Designing a nanobody against UPF0102 protein DCR42_03315

Target, UPF0102 protein DCR42_03315 from Flavobacteriia: MAEHNLFGKEAEAKAKAYLLNKGYALLEQNYRAGRAEVDLLMQKKEKLICIEVKARSTDFFGTPQQFISSKKIKLLVEAVNHYLEENQMDLEVRFDVIAITIQGQNWKLKHLKNAFYAWE

Starting nanobody, numbered sequentially along the chain: EVQLVESGGGTVQPGGSLRLSCEVSGTISNINLLGWDRQAPGKQRELVATITGIGIPDYADSVKGRFAISRDKDKNTVYLEMNNLKPEDTAVYYCDVFKLLDEDGNFRHSWGQGTQVTVSS

Structure prediction before any mutation:
């Protein structure tokens, strides 16, 4: 629990910096709405981008569903809807994952755009 | 190999100011992200400030409004202006380079030797 938070915090900071360099604008970091926490809420053009950052010391395989649960997806959707309502925004929402493999000084960053979708 | 040389550390009283410098070997225009980390005794290293290749700065909440990061692309140098220093800012400060190596998303994270900042009465 606590040891993986350390990986998460550094990985989250690097993911944020990477996205800023790619022209994303930061709206919120660690945004909380009820029981949900969104790692990064960013904007690019007319889209709100909800970003989940995952980091580990071994490579990632398979679909995003193997590292993001259906319960987590529902919570993220609720948090994003709360953000849009509170700020009176009408933006298309995109859900991304940034997957980072960390081996000492060597980092592998994969930006998985449209990694999952919200369903009504 | 990227080489990083930090300077400008020292001892100051609370409320004081310091300016850290980091000289980076080679051209920093091809470096994806530059910044400063710090590590206090008994604590984990934490990111303090970053500046992107296109000049966009970002800060940890604990230093926002007090610290300012900048770069001089022509001199391959990154600066950290630290104002209104507090005892909790005491740490070894490391120049941090996070450089994209290829189009496959491989990065190299490099640090210098660090420079000590001590804030005490």

Every structure and binding outcome here is computed rather than measured.

1. Problem: Before I order N32W with F98Y, does the pair hurt binding? Solution: Yes, predicted binding suffers badly, and the starting design remains the baseline. The binder's N32, in CDR1, only grazes target Y18 and N21, while its F98, in CDR3, rests against target K14 and W107. The candidate has no reliably modelled placement. Both side chains grow, so crowding is plausible, but neither can be singled out.

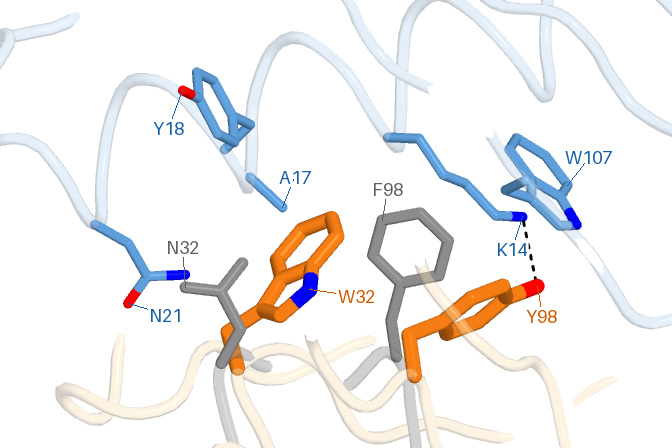
N32W and F98Y, with old side chains gray, new ones orange, and target K14, A17, Y18, N21 and W107 blue. The close-ups each come from a single predicted structure, whose polar contacts are dashed; the text follows the consensus of the predictions, so the two can differ.

2. Problem: I only have budget for improvements. Does R108I with H109P qualify? Solution: It doesn't; predicted binding falls sharply, leaving no trustworthy complex. In the baseline's CDR3, R108 hydrogen-bonds to target Q105 and N106, and H109 pairs backbones with target Q105. Isoleucine has no polar side chain and proline no backbone NH, so either could disrupt this network.

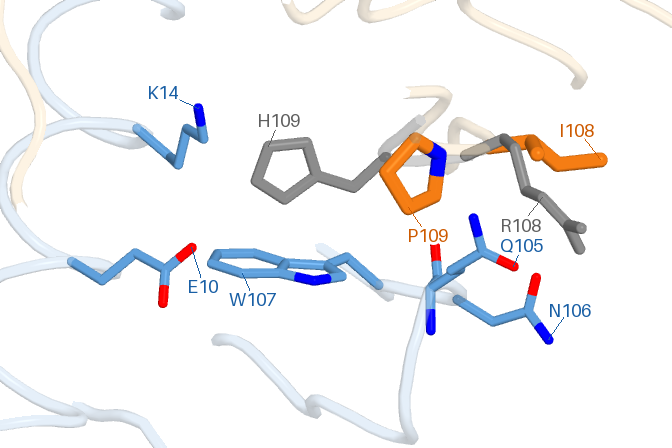
R108I and H109P laid onto the baseline's pose, with target E10, K14, Q105, N106 and W107.

3. Problem: How would F107D with H109Y change engagement with the target? Solution: It greatly weakens modelled engagement, and no dependable binding mode emerges. The binder's F107, in CDR3, lies against target Y18 and L109, a hydrophobic surface that probably suits a charged aspartate poorly. The larger tyrosine, replacing a histidine beside target K14 and Q105, may also contribute.

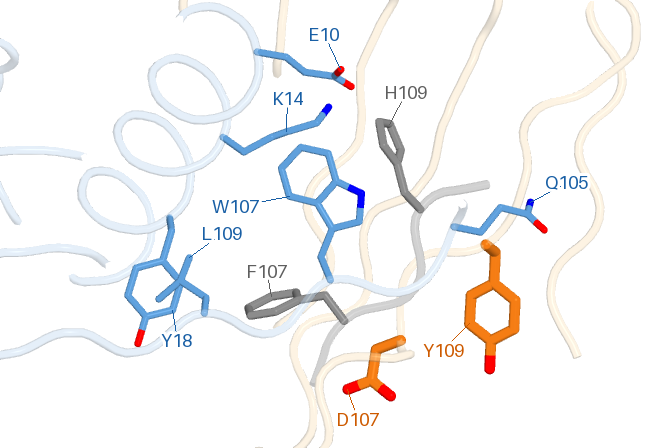
F107D and H109Y laid onto the baseline's pose, with target E10, K14, Y18, Q105, W107 and L109.

4. Problem: Before N32I with I54V goes on the order sheet, does it hurt binding? Solution: No, it is predicted to help, and this candidate becomes the baseline. Where the binder's N32 made only glancing contact, I32 packs against A17 and N21 on the target's helix. Binder position 54, in CDR2, just brushes target N21 before and after. The added nonpolar packing at 32 is therefore the likelier explanation, though the substitutions are not tested apart.

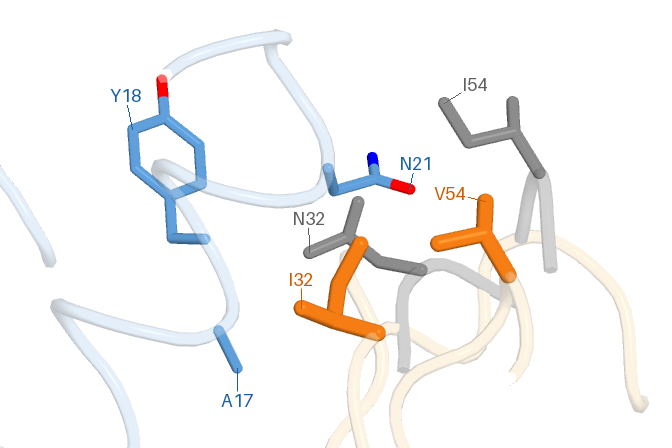
N32I and I54V with target A17, Y18 and N21.

5. Problem: Does N106W with H109T earn a place in a budget reserved for better binders? Solution: It doesn't; predicted binding is about flat, and neither substitution is kept. At binder position 106, tryptophan extends contact along the target's strand from K108 to N106 and W107. The binder's T109 trades packing on target K14 for target W107 and retains the backbone hydrogen bonds with target Q105. The broader contact brings no evident benefit.

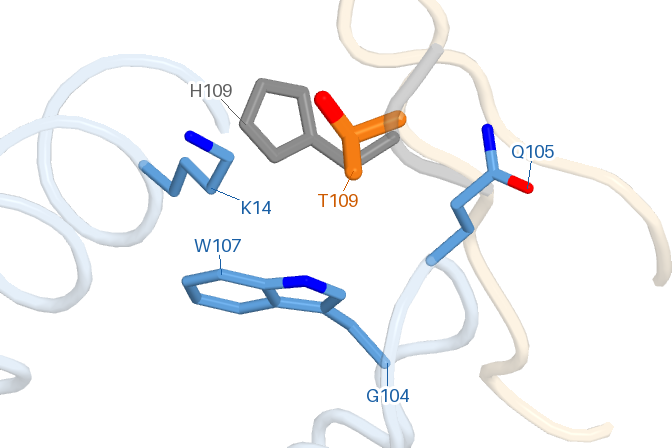
H109T with target K14, G104, Q105 and W107.

6. Problem: What would F107D with R108Q do to engagement? Solution: It weakens predicted engagement severely, and the binder cannot be placed with confidence. Aspartate again replaces the ring that covers target Y18, W107 and L109, which strengthens the suspicion that charge is unwelcome there. Glutamine can still hydrogen-bond, but may not reach target N106 as the binder's R108 does.

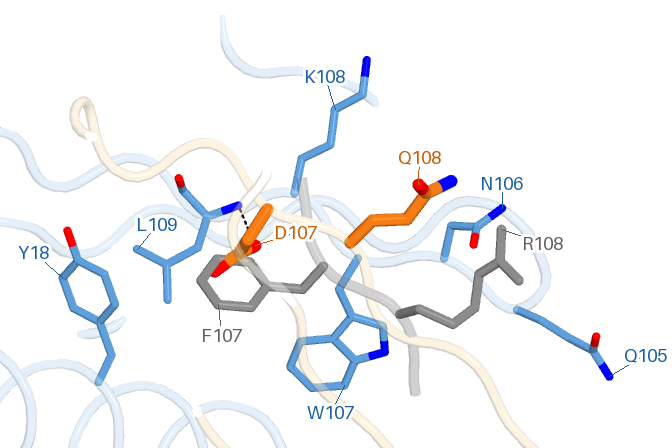
F107D and R108Q with target Y18, Q105, N106, W107, K108 and L109.

7. Problem: Before I order D58Y with F107L, should I expect it to hurt? Solution: Yes, predicted binding suffers, so the baseline stands. The binder's D58, in CDR2, forms a salt bridge with target K16, whereas Y58 merely skims target K9. Its L107 holds on to target W107 and L109 but loses Y18. Elsewhere, binder T52 gains packing on target L20, binder D61 forms a salt bridge with target K9, and binder D37 is no longer close to the like-charged target E10. These changes apparently fail to repay the losses.

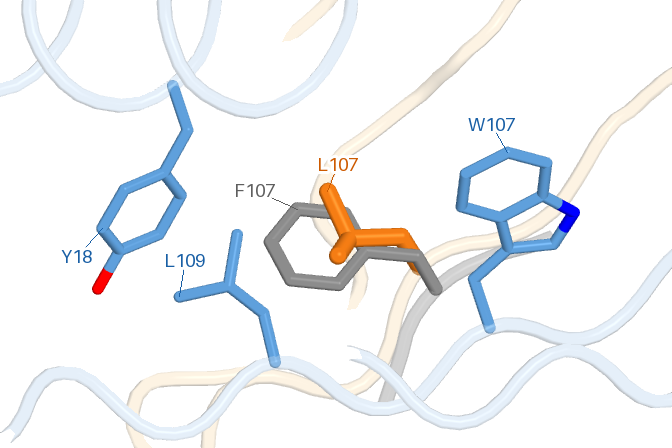
F107L with target Y18, W107 and L109.

8. Problem: I can only pay for improved binding. Does N106W with F107V qualify? Solution: It doesn't; computed binding drops steeply, with no credible bound arrangement. N106W, beside target K108, is tolerated in candidate 5, so suspicion falls on F107V. Valine is hydrophobic but probably too short to span target Y18, W107 and L109 as phenylalanine does.

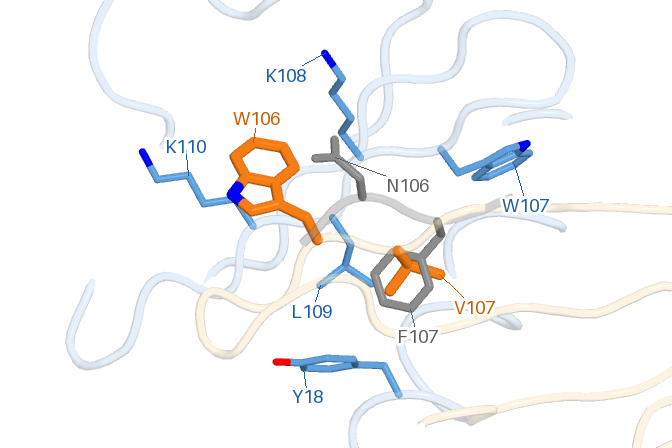
N106W and F107V with target Y18, W107, K108, L109 and K110.

9. Problem: How would L33S with R108G alter the binder's engagement? Solution: Modelled engagement becomes far weaker, and the binder's position is uncertain. In the baseline, CDR1's L33 sits against K14 and A17 of the target's helix, and binder R108 contacts target Q105 and N106. Serine offers little nonpolar surface, and glycine removes the side chain while loosening the backbone. Either loss could be responsible.

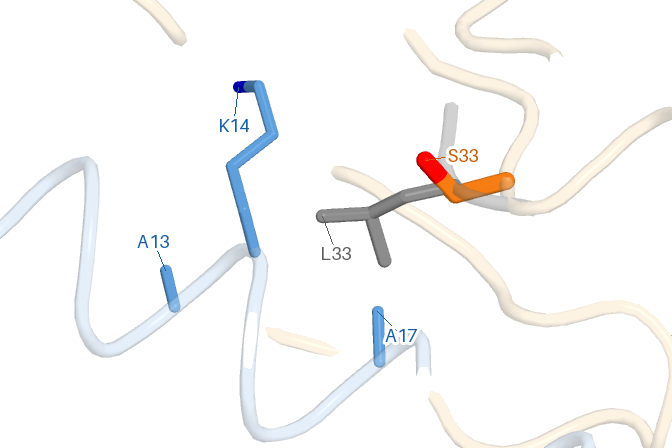
L33S with target A13, K14 and A17.

10. Problem: If F98Y with F107W goes on the order sheet, does binding suffer? Solution: Yes, the predicted loss is large, and no convincing complex forms. The binder's F98 and F107 both touch target W107, with the former also on target K14 and the latter on target Y18 and L109. Both replacements remain aromatic, which suggests that an added hydroxyl or a larger ring fits poorly in at least one place.

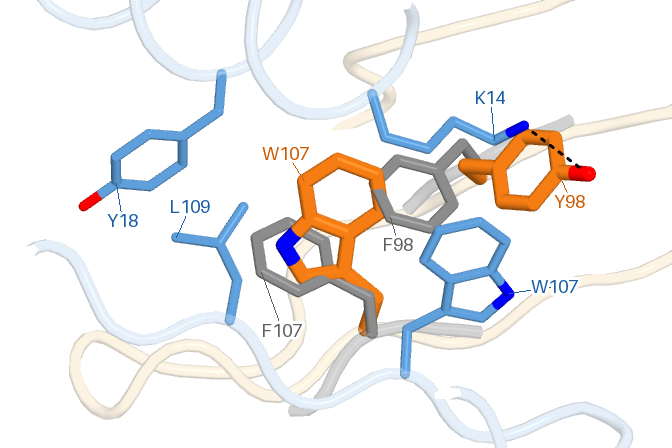
F98Y and F107W with target K14, Y18, W107 and L109.

11. Problem: With funds for improvements only, does F107L with S110G make the cut? Solution: It doesn't; expected binding is essentially unchanged, and the baseline stays. The binder's L107 again keeps packing on target W107 and L109, along with its backbone hydrogen bond, while binder position 110 hardly meets target Q105 in either form. Binder D37 also loses its closeness to target E10. Leucine thus seems tolerable at 107, pointing to the lost salt bridge as the likelier cost in candidate 7.

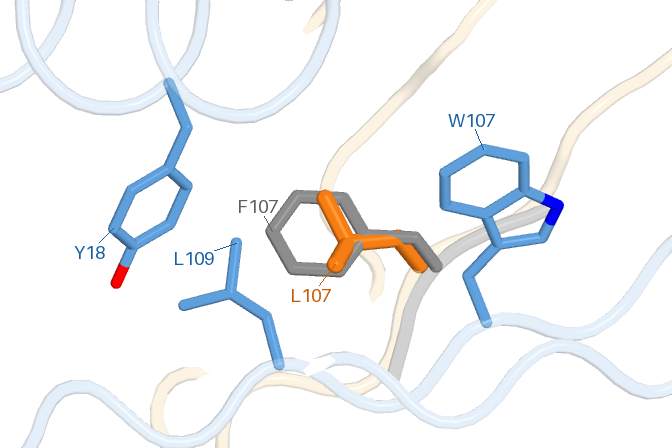
F107L with target Y18, W107 and L109.

12. Problem: How would K99R with G105L change engagement? Solution: It strengthens predicted engagement, and both substitutions join the baseline. The binder's G105, in CDR3, offers only a backbone hydrogen bond with target L109. Leucine preserves that bond and adds packing against target Y18 and L109, the patch that binder F107 also uses. Binder position 99 makes no lasting target contact with either residue, so fuller coverage of this hydrophobic patch is the probable reason, although G105L is not tested alone.

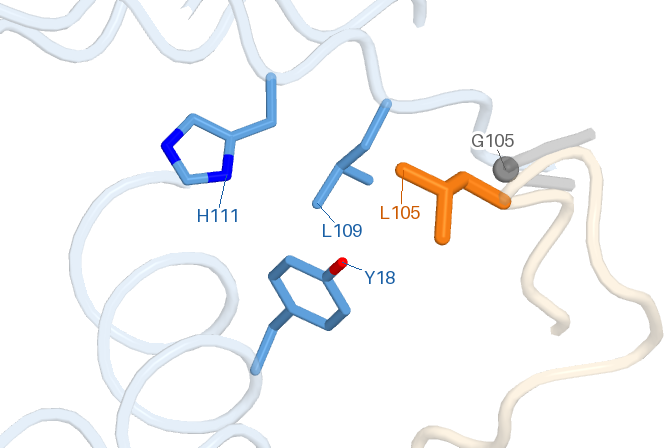
G105L with target Y18, L109 and H111.

13. Problem: Before I order I32S with F107N, does it harm binding? Solution: Yes, predicted binding suffers greatly, with no reliable fit to the target. The binder's I32 now lies against target A17, Y18 and N21, and its F107 against target Y18 and L109. Smaller, polar replacements would plausibly strip away much of the nonpolar packing around target Y18.

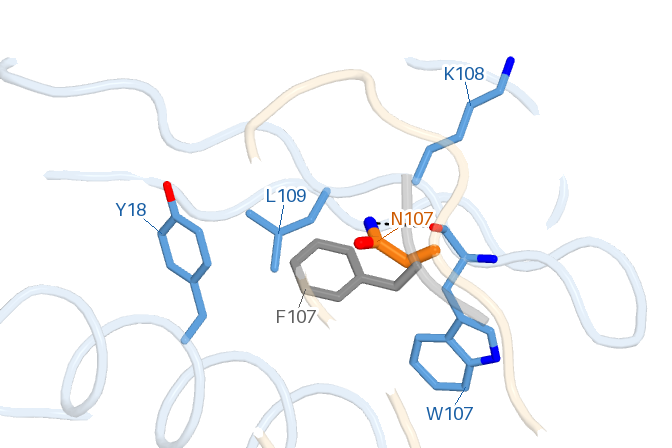
F107N with target Y18, W107, K108 and L109.

14. Problem: My budget covers only gains. Does F98Y with R108Y qualify? Solution: It doesn't; computed binding goes far down, and the complex is too uncertain to read. Tyrosine at binder position 108 may not reproduce arginine's hydrogen bond to target N106. Each candidate carrying F98Y fares badly, perhaps because the hydroxyl fits poorly beside target K14 and W107, but another substitution always accompanies it.

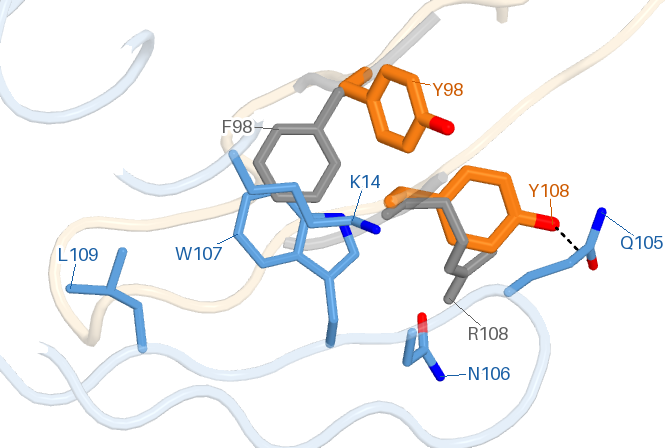
F98Y and R108Y with target K14, Q105, N106, W107 and L109.

15. Problem: What would I32Q with H109D do to engagement? Solution: It leaves modelled engagement about the same, and neither substitution is carried forward. The binder's Q32 retains target N21 but gives up A17 and Y18. Its D109 keeps the backbone bonds with target Q105 and gains a salt bridge with target K14, though it sits near the like-charged target E10. Binder D104 also picks up a backbone hydrogen bond with target K108. The gains and losses may roughly cancel.

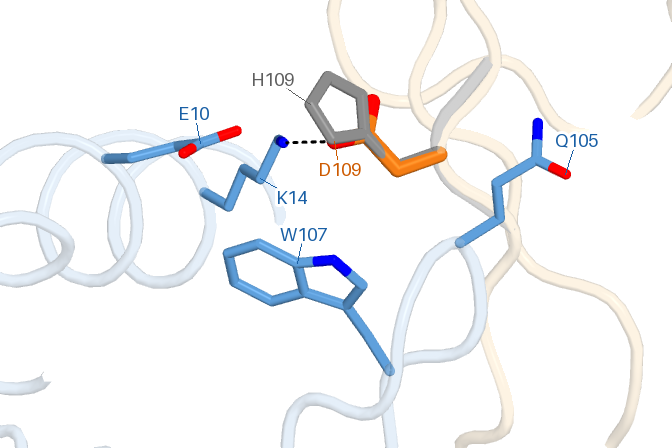
H109D with target E10, K14, Q105 and W107.

The best design overall is candidate 12, carrying N32I, I54V, K99R and G105L. It is predicted to bind far better than the starting nanobody, and its interface is modelled with confidence.

Final nanobody: EVQLVESGGGTVQPGGSLRLSCEVSGTISNIILLGWDRQAPGKQRELVATITGVGIPDYADSVKGRFAISRDKDKNTVYLEMNNLKPEDTAVYYCDVFRLLDEDLNFRHSWGQGTQVTVSS

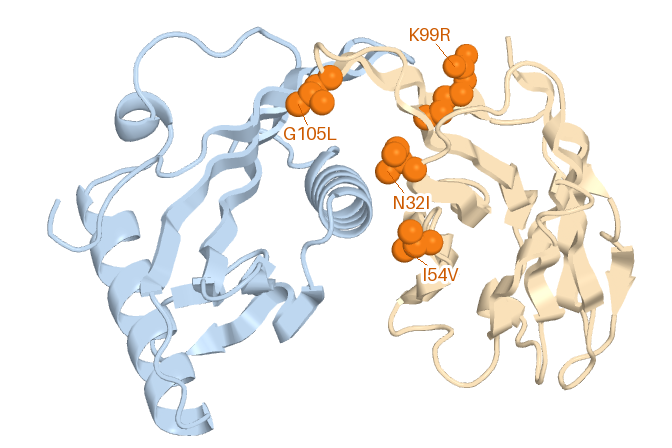
The whole final complex, with the target pale blue, the binder pale orange and the side chains that differ from the start as orange spheres.

Against this target, the predictions favor hydrophobic coverage of the helix and the neighboring strand. On the binder, that means isoleucine at 32 and leucine at 33 around target A17, phenylalanine at 98 against target K14 and W107, and leucine at 105 with phenylalanine at 107 over target Y18 and L109. Leucine also appears acceptable at 107.

They also favor keeping the polar contacts. Binder positions 105, 107 and 109 pair backbones with target L109, W107 and Q105, respectively, and histidine, threonine or aspartate can serve at binder 109. Binder R108 supplies a hydrogen bond to target N106, and binder D58 a salt bridge to target K16.

Since substitutions always come in pairs, the cautions are inferences. The predictions favor a binder that avoids charged, polar, short or oversized residues at 107, tyrosine at 98, proline at 109, tryptophan at 32 and serine at 32 or 33, and that leaves D58 and R108 in place.